The target is a CBM6 domain-containing protein from Micromonospora, possibly a single domain of it.

Target sequence: MVTSYEAESAANGLDNIRIFTCSGCSGQQKVGNIGRGMGTLRFNGVTARTGGSATVTIAYVNGESPRVGQVSVNGGPAITLTFPGTGGWSSVGTMVVTVALRPGPNTLTMFNPYSAAPDFDKITVSVR

Starting minibinder sequence: MYYRVRVYDMDGNLLVSHRVDASDLGKSGLSRDEQILLVAERILSRYGLDPEKVQGILVRRKDD

The predicted pose of the binder on its target:
Amino acid sequence: MVTSYEAESAANGLDNIRIFTCSGCSGQQKVGNIGRGMGTLRFNGVTARTGGSATVTIAYVNGESPRVGQVSVNGGPAITLTFPGTGGWSSVGTMVVTVALRPGPNTLTMFNPYSAAPDFDKITVSVR
Amino acid sequence: MYYRVRVYDMDGNLLVSHRVDASDLGKSGLSRDEQILLVAERILSRYGLDPEKVQGILVRRKDD
């Protein structure tokens, strides 16, 4: 089962973020202004039938040197990821990570209390 | 077109950089998201890498 969740979806927790036009992004939009002194993005309703290991592809945009993003699953300890540059602010890269999900709905929160995180387009979750 | 796949360990060190040509995926009708998942899995398998010991896999689509 492969399910996509758009970053700019009204179902998400969109706290002090900005939505930008992005020609290379899904739906031609992305969520930015994430990180130090800026917003946070929480994907809500990320659904798994059974708990366990899930593969998440994070579609992101970073037009400059590497940025750090923190990812918290269900409010748990942050996973620290380094997001290399994608070659432009409309160029999408993909970071594939493995996380543990609970059965039913889960949250994934993108943030960085220390510096700017990348912009986010969507996530795609592959669960059994 | 092709995918450039880079795999990073838990410390952020580059373990692998490998090219996967679209023709080598062997299936028609896959969405872009499904192709990305397939190439990531294929590279982990090719290099015997444990997904739980990898920080992340960067996949870039080229020549689009």
């Amino acid at each position: 089962m492969v399910t996509s969740y758009e970053a700019e979806s009204a179902a998400n927790g969109l706290d002090n973020i900005r939505i930008f036009t992005c020609s290379g992004c899904s739906g031609q939009q992305k969520v930015g202004n994430i990180g130090r002194g800026m917003g946070t993005l929480r994907f809500n309703g990320v659904t798994a039938r059974t708990g366990g290991s899930a593969t998440v592809t994070i579609a992101y945009v970073n037009g400059e040197s590497p940025r750090v993003g923190q990812v918290s699953v269900n409010g748990g300890p942050a996973i620290t990821l380094t997001f290399p540059g994608t070659g432009g602010w409309s160029s999408v890269g993909t970071m594939v990570v493995t996380v543990a999900l609970r059965p039913g709905p889960n949250t994934l929160t993108m943030f960085n209390p220390y510096s700017a995180a990348p912009d986010f387009d969507k996530i795609t979750v592959s669960v059994r | 077109m092709y995918y450039r796949v880079r795999v990073y360990d838990m410390d952020g060190n580059l373990l692998v950089s490998h090219r996967v040509d679209a023709s080598d995926l062997g299936k028609s009708g896959l969405s872009r998201d499904e192709q990305i998942l397939l190439v990531a899995e294929r590279i982990l398998s090719r290099y015997g890498l444990d997904p739980e010991k990898v920080q992340g896999i960067l996949v870039r689509r080229k020549d689009d």

All structures and changes in binding described here come from computer prediction, not from laboratory measurement.

What does D33P, in the binder's first helix, do to the starting design?

Result: Predicted affinity falls. Neither version settles reliably on the target, so contacts cannot explain the difference, though proline often disrupts helices. The starting design remains the parent sequence, the best so far and the basis for the next candidate.

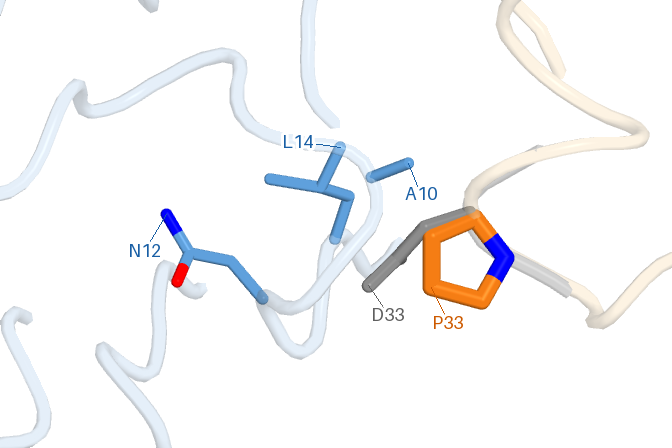
D33P is shown with the old binder laid onto the new pose, the old side chain in gray, the new in orange, and target A10, N12 and L14 in blue. Only one of the repeated predictions is pictured each time, with dashes for its possible hydrogen bonds; the text follows the consensus of the predictions, so the two can differ.

How does a candidate with P51L, in a binder loop, compare?

Result: The modelled interaction gets stronger. The binder now has a defined position, with L51 resting against target V96, V97 and T98. Leucine's larger, nonpolar side chain plausibly suits this valine-rich stretch, and removing proline may also free the loop. P51L joins the parent sequence.

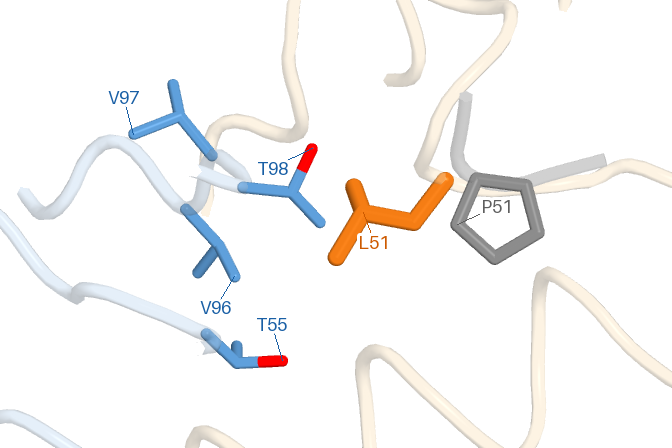
P51L is shown with target T55, V96, V97 and T98.

What follows from I36L in the binder's first helix?

Result: Predicted affinity drops sharply. I36 lies against target T94, whereas the leucine candidate cannot be placed with confidence. The two residues are the same size, so isoleucine's branching close to the backbone may be what fits here. I36 stays.

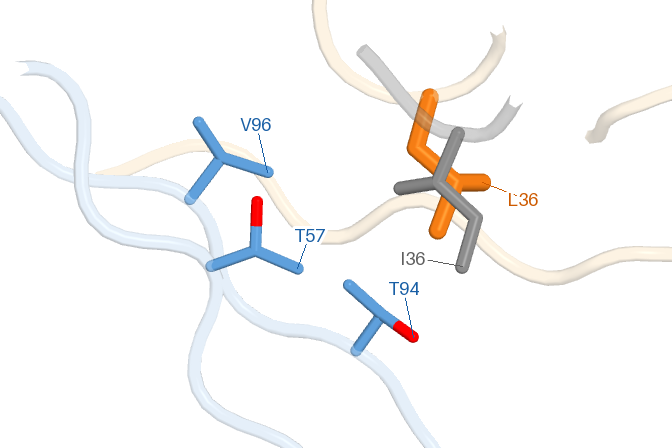
I36L is shown with target T57, T94 and V96.

What is the effect of L58N in the binder's third strand?

Result: The modelled interaction becomes much stronger. L58 only packs against target Y60 and P84. N58 still touches P84, adds contact with M95, and hydrogen-bonds to Y60 and the T94 backbone. The neighboring binder V59 gains a backbone hydrogen bond to target T94, while binder L37 loses its packing on target V2 and T57. A small amide apparently satisfies polar groups that leucine can only cover. L58N is carried forward.

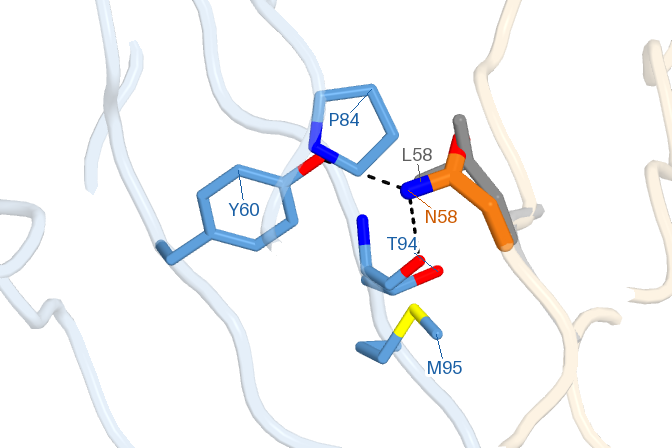
L58N is shown with target Y60, P84, T94 and M95.

How does S17D, in the binder's second strand, fare?

Result: Predicted affinity is essentially unchanged. Neither residue makes lasting contact with the target, which probably explains why the added charge matters little. Binder R6 and Q55 pick up contacts with target P84 and T80, respectively, to no clear benefit. The parent sequence keeps S17.

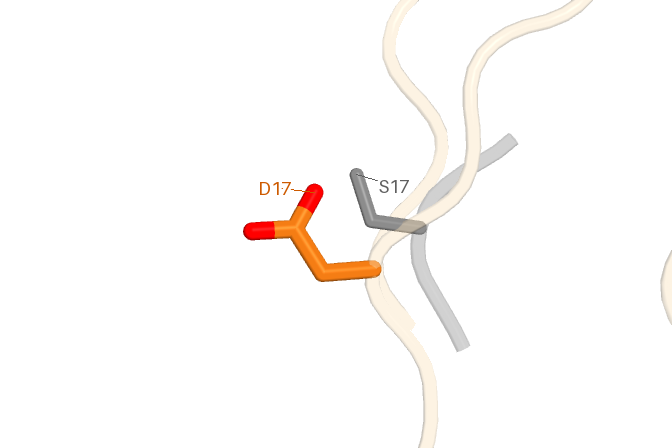
S17D is shown with no target residue close enough to be drawn.

What happens with R60Y in the binder's third strand?

Result: The modelled interaction weakens. Arginine and tyrosine both lie against target T86 and hydrogen-bond to its backbone, so the contacts do not account for the loss. R60 is retained.

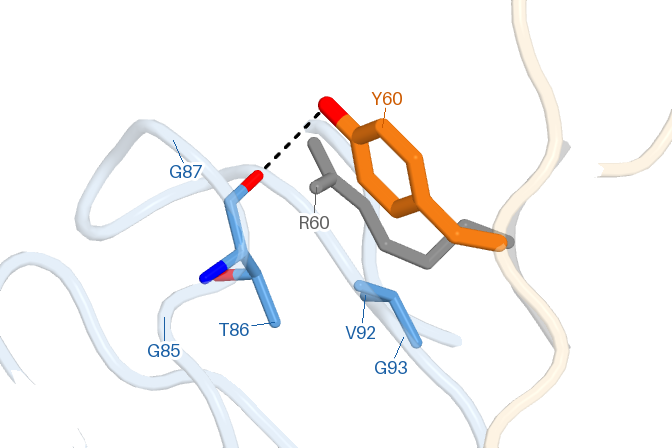
R60Y is shown with target G85, T86, G87, V92 and G93.

How does L37I/E52Y/I57Y, spanning the binder's first helix, a loop and the third strand, compare?

Result: There is a large fall in predicted affinity. In the parent sequence, L37 only grazes the target, E52 hydrogen-bonds to target S53 and touches T98, and I57 pairs backbone to backbone with target V96. The candidate has no reliable placement. The new aromatic rings may crowd the interface, but no single substitution can be blamed, and none is kept.

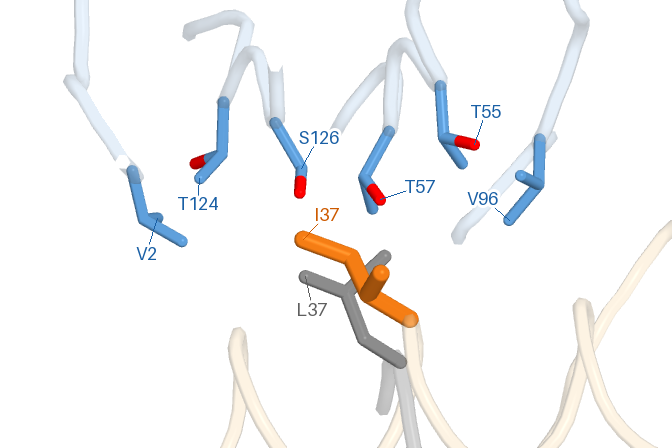
L37I is shown with target V2, T55, T57, V96, T124 and S126.

What does I36T do in the binder's first helix?

Result: Predicted affinity falls. Isoleucine's packing on target T94 gives way to glancing contact with T57, T94 and V96. Threonine branches close to the backbone too, which may be why the binder still docks, but it is probably too short and polar to fill the space. The parent sequence is unchanged.

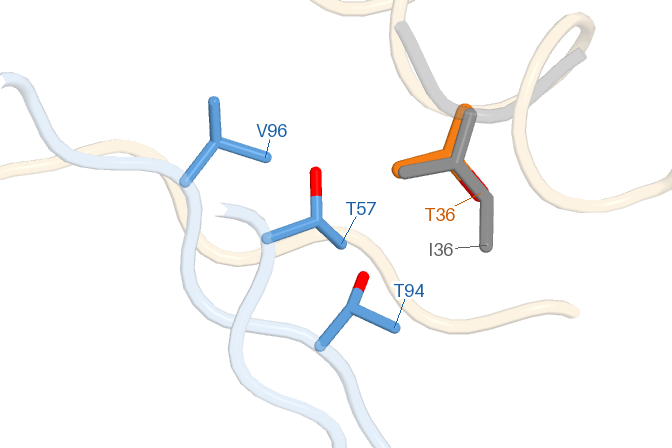
I36T is shown with target T57, T94 and V96.

What comes of L51Q/V59Y/R60N, in a binder loop and the third strand?

Result: The modelled interaction is about as strong as before. Q51 gives up leucine's packing on target T55 and V96 through T98. Y59 keeps the backbone pairing with target T94 and now packs against it, though it lacks valine's additional hydrogen bond. N60 still touches target T86 but bonds to the G85 backbone instead.

The binder also shifts. Its R6, Y8 and L37 gain packing on target P84, T82 and V96, respectively, while its D33 loses target K122 and T124 and its E52 loses target S53. Gains and losses seem to cancel, and the candidate is not adopted.

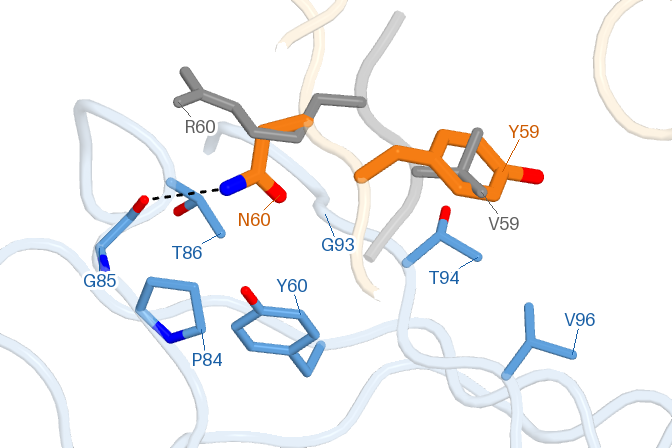
R60N and V59Y are shown with target Y60, P84, G85, T86, G93, T94 and V96.

How does the binder respond to I36Y in its first helix?

Result: The modelled interaction gets much weaker. With tyrosine replacing the isoleucine that rests on target T94, no dependable binding position emerges. The ring is probably too bulky for a site that seems selective about both size and shape. I36 remains.

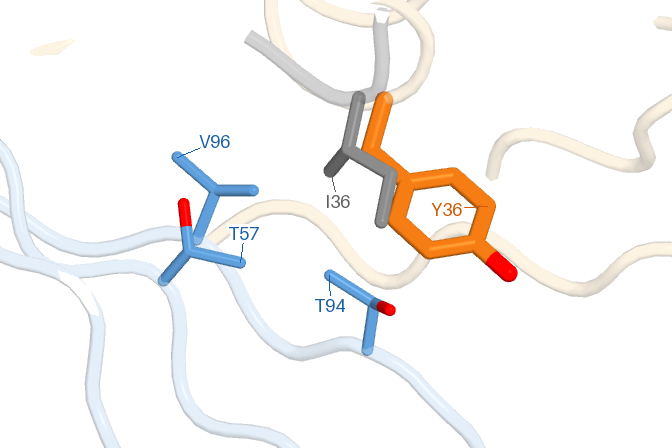
I36Y is shown with target T57, T94 and V96.

What does I36G/L37F/A40L, all in the binder's first helix, bring?

Result: Predicted affinity falls steeply. In the parent sequence, I36 and A40 sit against target T94 and V96, respectively, with L37 skimming the surface nearby. The candidate's placement is uncertain. Glycine removes packing and tends to loosen helices, while the larger residues may clash, but these effects cannot be separated. All are discarded.

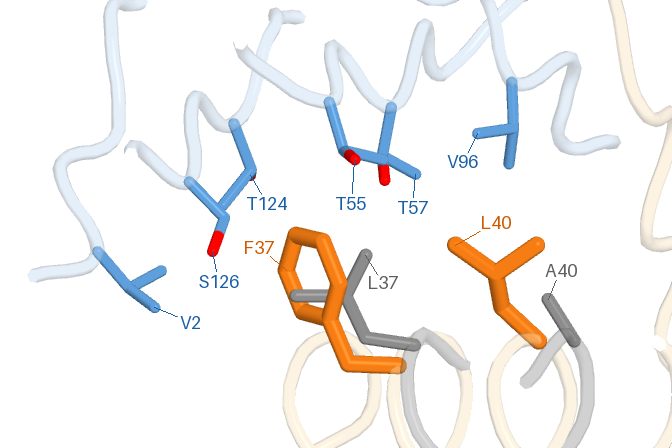
L37F and A40L are shown with target V2, T55, T57, V96, T124 and S126.

What is the outcome of D33T in the binder's first helix?

Result: A much weaker interaction is predicted. D33 forms a salt bridge with target K122 and hydrogen-bonds to S4 and T124, whereas T33 keeps only the packing on T124. Binder L51 also slips off target V96 and V97. The negative charge likely helps anchor the helix in this arrangement, although the shifted L51Q/V59Y/R60N candidate manages without the salt bridge. D33 is kept.

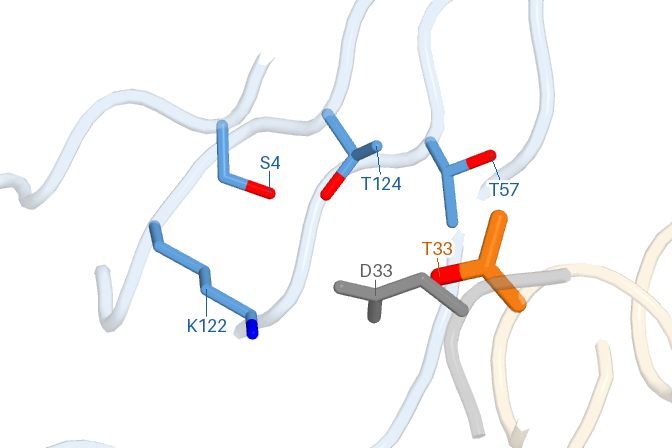
D33T is shown with target S4, T57, K122 and T124.

How does Y8L/A40I/R60Y, in the binder's first strand, first helix and third strand, perform?

Result: Predicted affinity is far lower. The parent sequence places Y8 on target P84, A40 on V96 and R60 on T86, but the candidate does not dock convincingly. R60Y alone costs less, suggesting that losing the ring at position 8, enlarging position 40, or both add to the damage. None is carried forward.

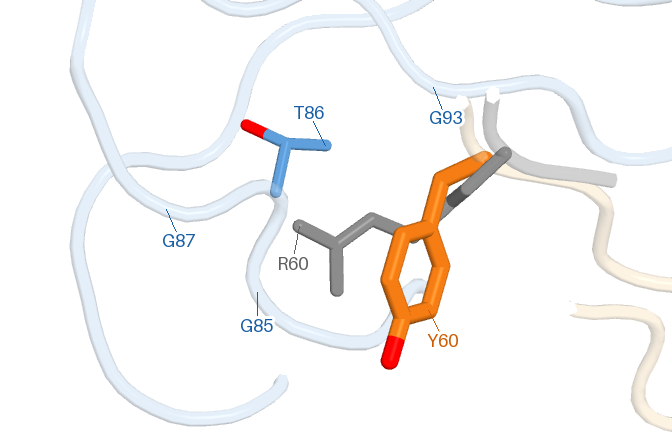
R60Y is shown with target G85, T86, G87 and G93.

What happens with S28T/E52D/I57V, in two binder loops and the third strand?

Result: Predicted affinity rises. Position 28 has no persistent target contact before or after. D52 lacks glutamate's hydrogen bond to target S53 and only brushes T98, while V57 preserves the backbone pairing with target V96. These contacts do not explain the gain, and no substitution can be credited alone. All three enter the parent sequence.

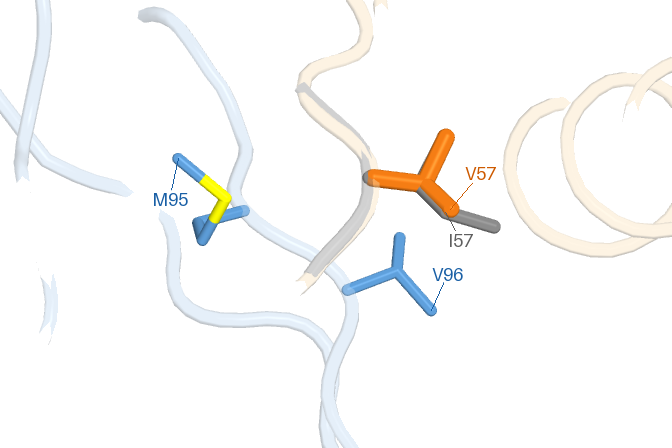
I57V is shown with target M95 and V96.

What does G56F do in the binder's third strand?

Result: The modelled interaction weakens greatly. G56 lightly touches target M95, V96 and V97. F56 packs against target L81 and M95, but binder Y8 loses target P84, binder L51 loses target T98, and binder Q55 loses its hydrogen bond to the target T80 backbone. The ring seems to wedge apart surfaces that glycine lets approach closely. G56 stays.

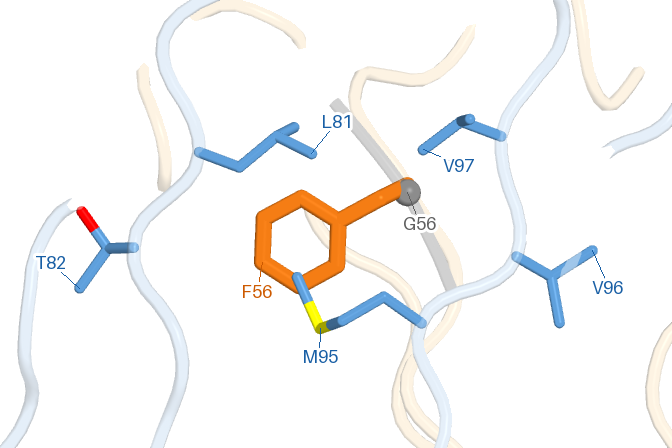
G56F is shown with target L81, T82, M95, V96 and V97.

How does Q55N, in the binder's third strand, compare?

Result: Predicted affinity declines. Q55 hydrogen-bonds to the backbones of target T80 and T82 and lies against L81. N55 keeps only the T80 bond, and a hydrogen bond gained between binder D33 and target T124 does not make up for it. Asparagine offers the same amide but probably lacks the reach. Q55 is retained.

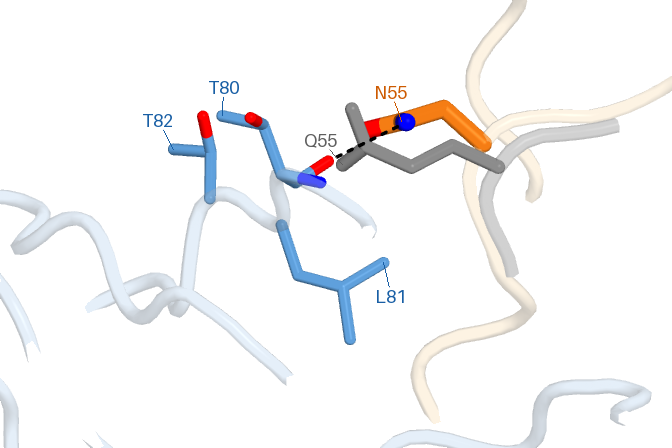
Q55N is shown with target T80, L81 and T82.

The best design overall carries S28T/P51L/E52D/I57V/L58N. Its interface is modelled with confidence, and its predicted affinity is far above that of the starting design.

Final sequence: MYYRVRVYDMDGNLLVSHRVDASDLGKTGLSRDEQILLVAERILSRYGLDLDKVQGVNVRRKDD

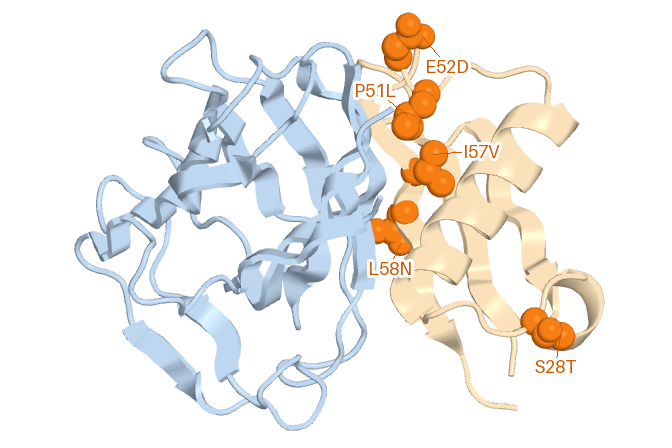
The whole final complex is shown with the target in pale blue, the binder in pale orange, and side chains that differ from the start as orange spheres.

The predictions favor a binder strand running along target T94 to V96, paired through the backbones of binder V57 and V59. On that strand, they favor asparagine at 58 to hydrogen-bond with target Y60 and T94, glycine at 56 to leave room, and glutamine at 55 to reach the target T80 and T82 backbones. Arginine at 60 does better than tyrosine beside target T86.

Around the strand, the favored binder has aspartate at 33 facing target K122, isoleucine at 36 against target T94, and leucine at 51 over target V96 to T98. Its Y8 rests on target P84 and M95, though that residue is never tested alone. The models argue against bulk at binder position 56, proline or threonine at 33, a shorter amide at 55, and reshaping position 36, even to leucine.